# Editing a nanobody against a Flavobacterium HPF/RaiA protein

Target sequence: MEIITQFVRTNKNNTAQKLVTEKLELITKHFDWVIRANVIFKEDKVTYGKGKICEIILSCPGVLLFASADNESFEVAIAESIRDLEIQLHKRKSELQTF

Starting nanobody (VHH): DVQLVESGGGLVQAGGSLRVSCAASGRSFDRLAMGWFRQAPGKEREFVAAIAGPNSLTYYADSVKGRFTISRDSAKNTVYLQMNSLKPEDTAVYYCAARPETGELRYNDPSDYDYWGQGTQVTVSS

Modelled complex:
Amino acid sequence: MEIITQFVRTNKNNTAQKLVTEKLELITKHFDWVIRANVIFKEDKVTYGKGKICEIILSCPGVLLFASADNESFEVAIAESIRDLEIQLHKRKSELQTF
Amino acid sequence: DVQLVESGGGLVQAGGSLRVSCAASGRSFDRLAMGWFRQAPGKEREFVAAIAGPNSLTYYADSVKGRFTISRDSAKNTVYLQMNSLKPEDTAVYYCAARPETGELRYNDPSDYDYWGQGTQVTVSS
Repeated sequence: MEIITQFVRTNKNNTAQKLVTEKLELITKHFDWVIRANVIFKEDKVTYGKGKICEIILSCPGVLLFASADNESFEVAIAESIRDLEIQLHKRKSELQTF
Repeated sequence: DVQLVESGGGLVQAGGSLRVSCAASGRSFDRLAMGWFRQAPGKEREFVAAIAGPNSLTYYADSVKGRFTISRDSAKNTVYLQMNSLKPEDTAVYYCAARPETGELRYNDPSDYDYWGQGTQVTVSS
């Protein structure tokens, strides 16, 4: 699976890039129909320390799966987006197996 | 709260080229995925192309792959469909469609789109 990572209006973060890559490879291990992941890291300056955004788009045959999270750190935003995608992946797999 | 207006349709000879445009106006909280669908007389509306995501991911029906190109000018909120090597079987009303980029997007399913334009006629003569 191809994984493409971008940092938009924020500094590159090699730790975040490595973490999201490892998590994506792990959660997609059993979903060989996932073609590509696009990961976008953004930073938005907000009150209360939130503003680290991780958006992930999975390209699958006939469908795109979108997840996004905004949190105090990229690490937490990654975890939230990955959890969302894991739920969507299992739902999609169940739909494909039924038909 | 989103309106879509297509333009650029017309009559063209087989082998020719045409570009259709879709201008979006109004507000949406989420970024919009956008697509082109077409409907020939007596047929069901079919998927042509879609563009989605902040890096403009593109998808095409097999029948148009390599001949058609979808693109987006985010500064003008406009999506384009460049149609090359046109064939008589490309004759149809071309519809622009849009939906929010959230959750699961079935980009080739017209029932998955919330907003639709009125269509623009493309006629390819042999």

The target was an HPF/RaiA family ribosome-associated protein from an unclassified Flavobacterium. Residues are numbered sequentially along each chain, not by an antibody scheme. All structures and outcomes here came from computation, and no affinity was measured.

The site spanned several target strands and a neighbouring helix. In the binder's CDR3, G103 and L105 made backbone-to-backbone hydrogen bonds with target F66 and L64, while E104 formed a salt bridge with target R92. In CDR2, P54 rested on target I40 and I57, and Y59 on target L64. R31 in CDR1 paired with target E55. Each mutant was made from the incumbent, the best design up to that point.

## 1. P54F

P54F, in CDR2, was predicted to bind far worse than the starting design. Proline had fitted against target I40 and I57, whereas the mutant could not be placed reliably. The larger ring may not have fitted this loop, or the loop may have depended on proline's rigidity.

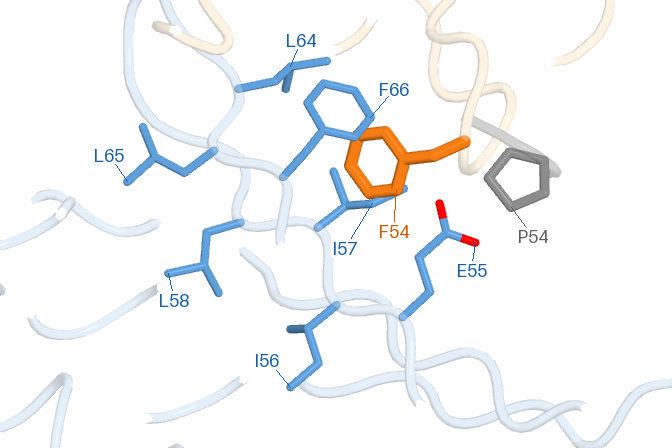
P54F laid onto the earlier pose, with the old side chain gray, the new one orange and target residues, including E55, I57 and L64, blue. Each close-up shows one of several predicted models, with close polar atoms joined by dashes; the description keeps to bonds found in a majority of the models.

## 2. L57M and Y107E

Combining L57M in CDR2 with Y107E in CDR3 ranked far worse. Binder L57 had only grazed the target, but Y107 had covered target G62 and V63 and hydrogen-bonded to the G62 backbone. No dependable complex emerged. A carboxylate may suit that uncharged patch poorly, though neither edit was isolated.

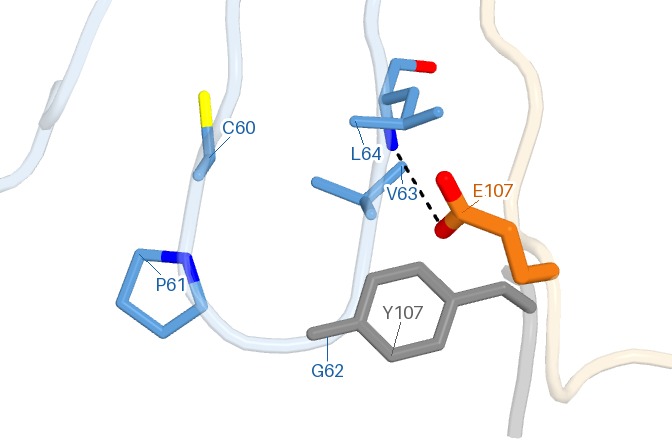
Y107E beside target G62, V63 and L64.

## 3. L57V and T102V

L57V with the CDR3 edit T102V was expected to reduce affinity sharply. Both original residues were marginal contacts, with T102 just brushing target F66. The mutant's binding position was uncertain, and the contacts did not explain so large a loss.

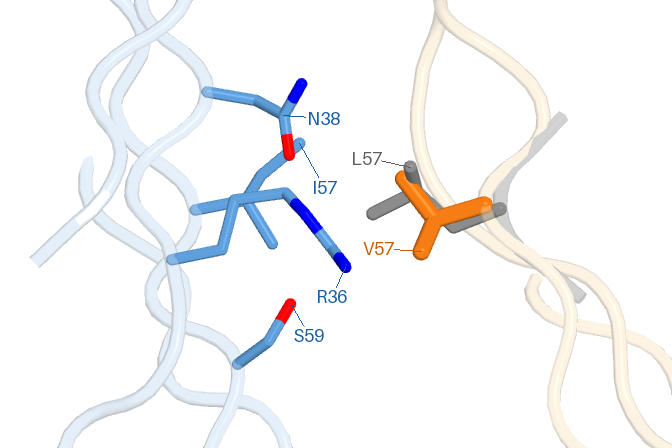
L57V near target R36, N38, I57 and S59.

## 4. L57I and T102D

The L57I, T102D mutant was expected to be a much weaker binder. The isoleucine reached target N38, and the aspartate stayed at the fringe of target F66. Binder R106 gained a salt bridge with target E95 but also approached the like-charged target R92. These mixed changes offered no clear explanation.

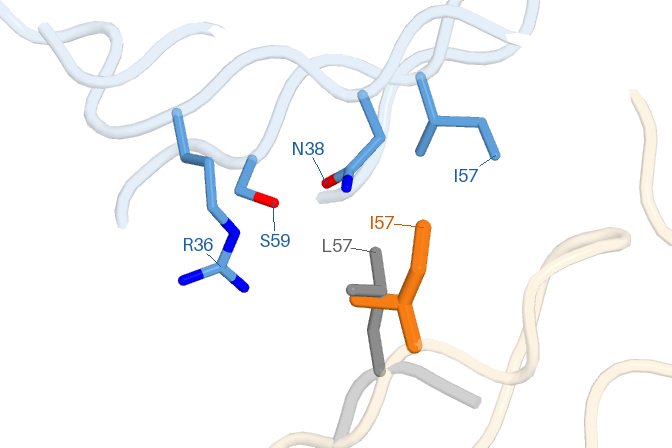
L57I with target R36, N38, I57 and S59.

## 5. E101D

E101D, in CDR3, was predicted to be strongly deleterious. Glutamate had lain against target F66, and the mutant had no reliable placement. Aspartate keeps the charge but is one methylene shorter, which suggested that reach mattered here.

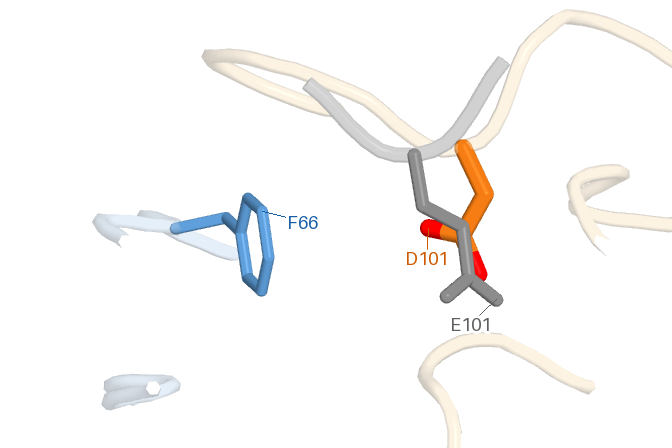
E101D beside target F66.

## 6. L105W

The CDR3 edit L105W ranked far worse than the incumbent. Tryptophan kept the backbone bond to target L64 and the contact with target F66, and added packing against L64. Binder L57 and R106 gained contacts with target I57 and V63 respectively, but binder Y107 lost V63. The bulky indole may have displaced its neighbours unfavorably.

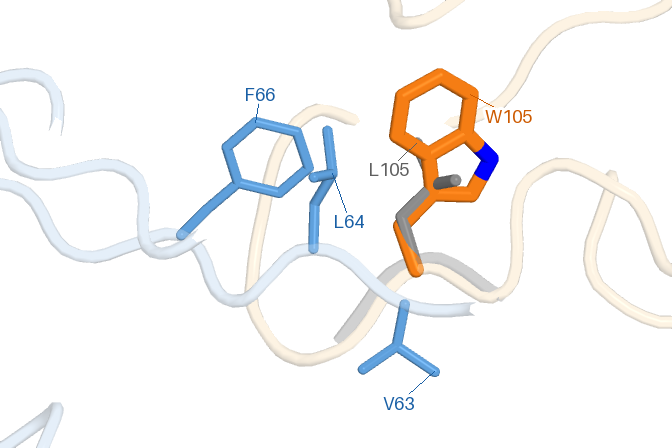
L105W among target V63, L64 and F66.

## 7. N55D, R106K and Y107T

With N55D in CDR2 and R106K and Y107T in CDR3, the nanobody was predicted to bind worse. N55 had skimmed target Q6 and N38, and R106 target G62 and V63. None of the new residues held a stable contact. Losing the packing and hydrogen bond of Y107 was a plausible cause, but the edits could not be separated.

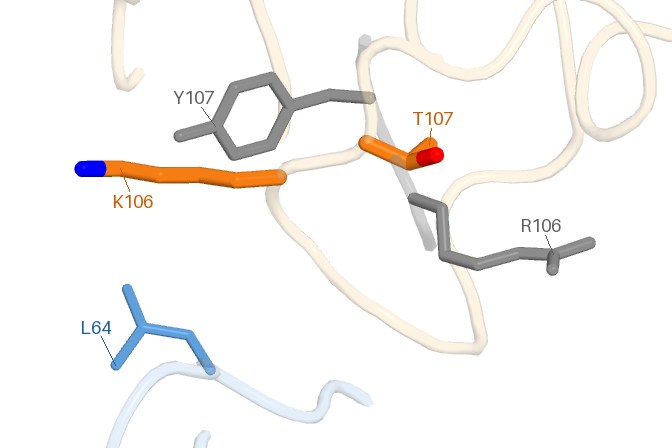
Y107T and R106K near target L64, with the old binder laid onto the new pose.

## 8. Y107D

Y107D alone was expected to reduce affinity greatly, leaving the starting design as the incumbent. No convincing complex was modelled. A short, charged side chain probably could not replace the ring over target G62 and V63, consistent with the glutamate and threonine mutants.

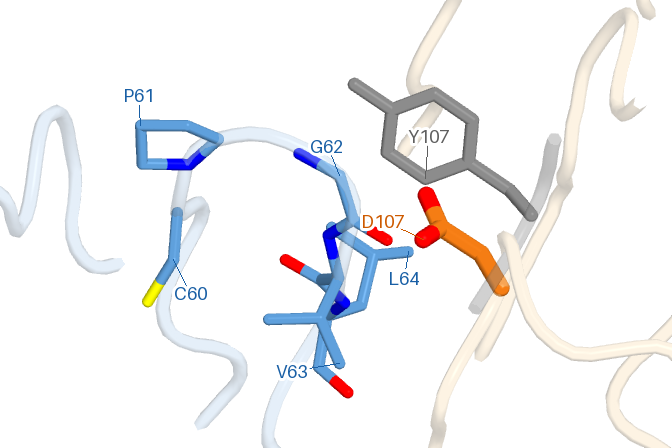
Y107D beside target residues C60 to L64.

## 9. L57Y, T102R and L105F

Together, L57Y, T102R and L105F were predicted to bind better, and this mutant became the incumbent. Binder Y57 packed against target N38 and hydrogen-bonded to it, where leucine had hardly reached. F105 retained the backbone bond and contacted both target L64 and F66, while R102 remained peripheral.

The tyrosine plausibly suited the target's amide, and phenylalanine its hydrophobic strand. No single edit could be credited, especially as tryptophan at 105 had made the same contacts in mutant 6.

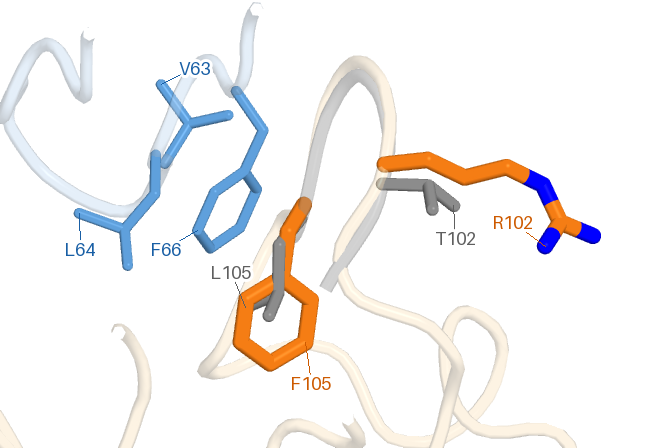
L105F and T102R with target V63, L64 and F66.

## 10. Y107W

Y107W was expected to enhance affinity and was carried forward. Tryptophan still covered target G62 and V63, although it gave up tyrosine's hydrogen bond and a contact with target L64. A broad aromatic surface therefore seemed to matter more here than the hydroxyl.

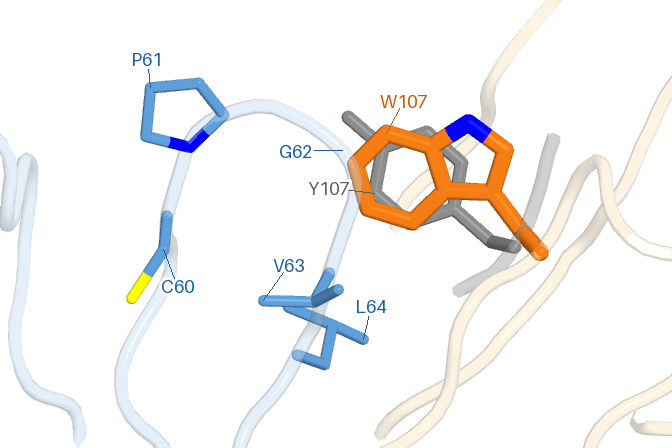
Y107W alongside target G62, V63 and L64.

## 11. P54F

On the updated incumbent, P54F ranked far worse. Proline had still been resting on target I40 and I57, and replacing it again left the binding position unresolved. The edits accumulated so far were evidently not enough to accommodate phenylalanine.

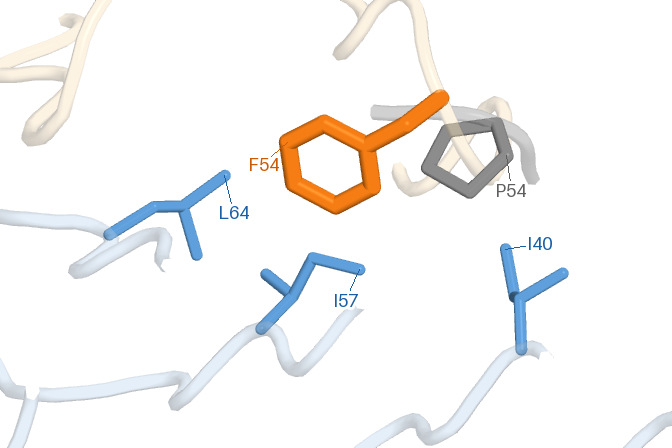
P54F near target I40, I57 and L64.

## 12. G103F

G103F, in CDR3, was predicted to be deleterious. The backbone bond with target F66 survived, but the ring gained no packing. It may have restricted a backbone shape that glycine adopts easily, with nothing in return.

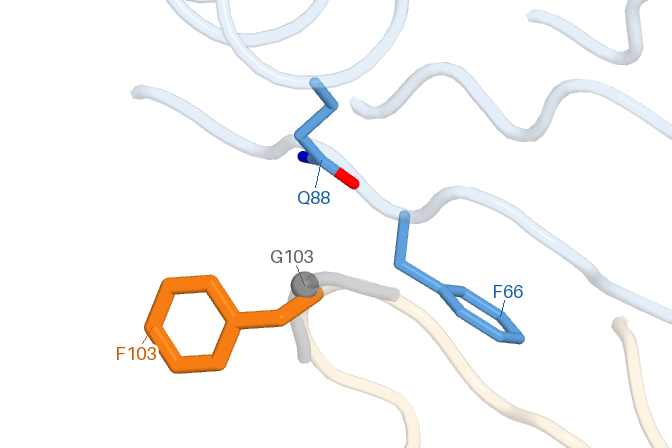
G103F with target F66 and Q88.

## 13. P54F and N55V

Pairing P54F with N55V gave what was expected to be a stronger binder, and both edits entered the incumbent. F54 kept proline's contacts with target I40 and I57 and extended to target N38, V39 and E55. Binder V55 settled against target N38, which asparagine had only skimmed. Binder Y57 gained packing with target S59 and L64 while leaving target R36.

Only N55V distinguished this from mutant 11, so valine made phenylalanine acceptable in the predictions, perhaps by reshaping the loop. Whether N55V would have helped alone was not tested.

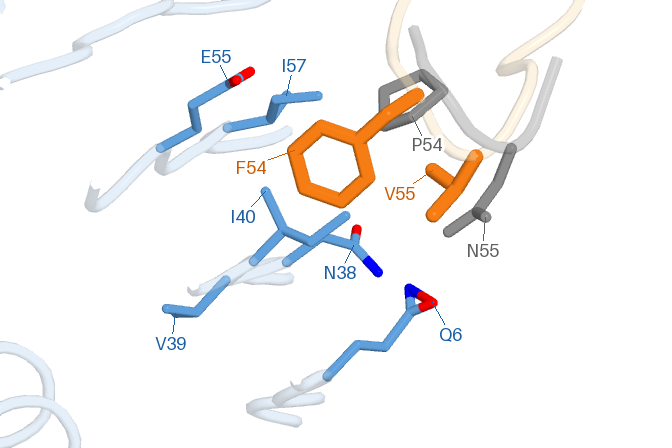
P54F and N55V with target Q6, N38, V39, I40, E55 and I57.

## 14. Y57Q, R102S and G103S

The combination of Y57Q, R102S and G103S was predicted to bind much worse. Glutamine hydrogen-bonded to target R36 but lacked tyrosine's broad packing and its bond to target N38. S102 stayed peripheral, and S103 lost the backbone bond to target F66. Binder F54, E101 and E104 also lost contacts with target V39, F66 and Q88 respectively, suggesting that both loops had loosened.

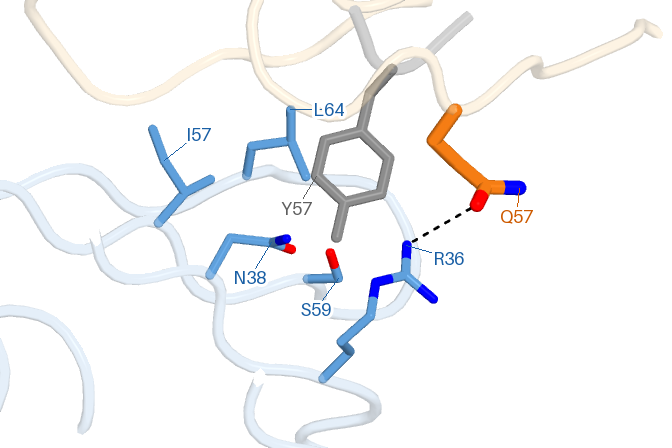
Y57Q among target R36, N38, I57, S59 and L64.

## 15. Y57K, F105M and R106N

A large reduction in affinity was expected from Y57K, F105M and R106N. Flexible chains replaced two packed rings, and asparagine removed the charge of R106, which in the incumbent paired with target E95 and lay against target V63. The mutant could not be positioned with confidence, and any of these changes might have contributed.

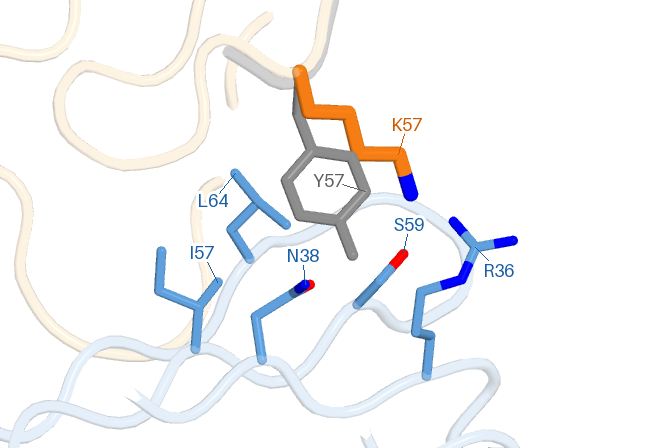
Y57K laid onto the earlier pose, near target N38, I57, S59 and L64.

## 16. F54Y, Y57P and F105Y

The F54Y, Y57P, F105Y mutant ranked far worse. Binder Y54 contacted target V8 instead of the patch around target I40. P57 kept only packing with target N38, while Y105 preserved phenylalanine's contacts. Binder E101 also came near the like-charged target E55. The losses pointed to CDR2, though no edit was isolated.

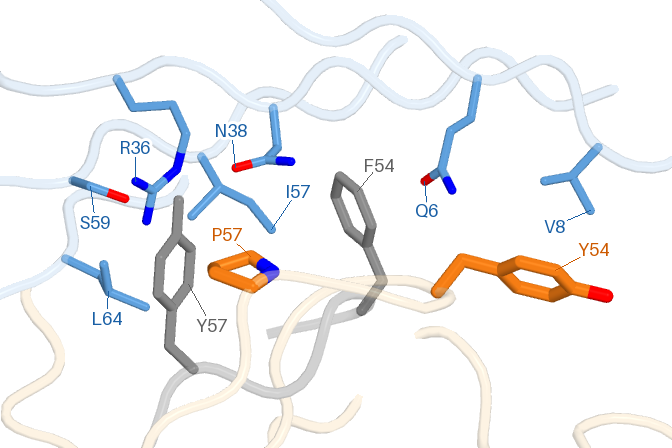
F54Y and Y57P with target V8, N38, I57 and L64.

## The final design

Mutant 13 was the best overall and ranked far better than the start, with a confidently predicted interface. It carried P54F, N55V, L57Y, T102R, L105F and Y107W.

Final sequence: DVQLVESGGGLVQAGGSLRVSCAASGRSFDRLAMGWFRQAPGKEREFVAAIAGFVSYTYYADSVKGRFTISRDSAKNTVYLQMNSLKPEDTAVYYCAARPERGEFRWNDPSDYDYWGQGTQVTVSS

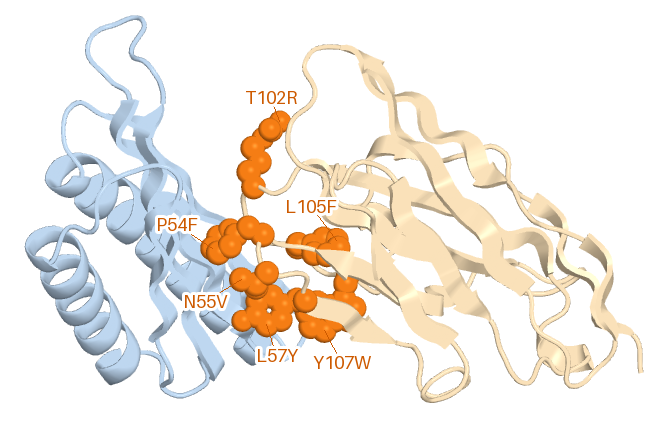
The final complex, with the target pale blue, the binder pale orange and the side chains that differ from the start as orange spheres.

## What the target wanted from a binder

In CDR3, the predictions favored backbone pairing with target F66 and L64, through glycine at 103 and phenylalanine at 105. They also favored a large aromatic at 107 over target G62 and V63, and glutamate's reach at 101. In CDR2, they favored phenylalanine at 54 accompanied by valine at 55, with tyrosine at 57 supplying both packing and a hydrogen bond to target N38. Salt bridges from binder R31, E104 and R106 to target E55, R92 and E95 flanked this core, though none was tested alone.

The predictions disfavored F54 beside N55, aspartate at 101 or 107, phenylalanine at 103 and tryptophan at 105. Every combination that replaced binder Y57 also ranked far worse. Added bulk appeared useful only where the surrounding loop could accommodate it.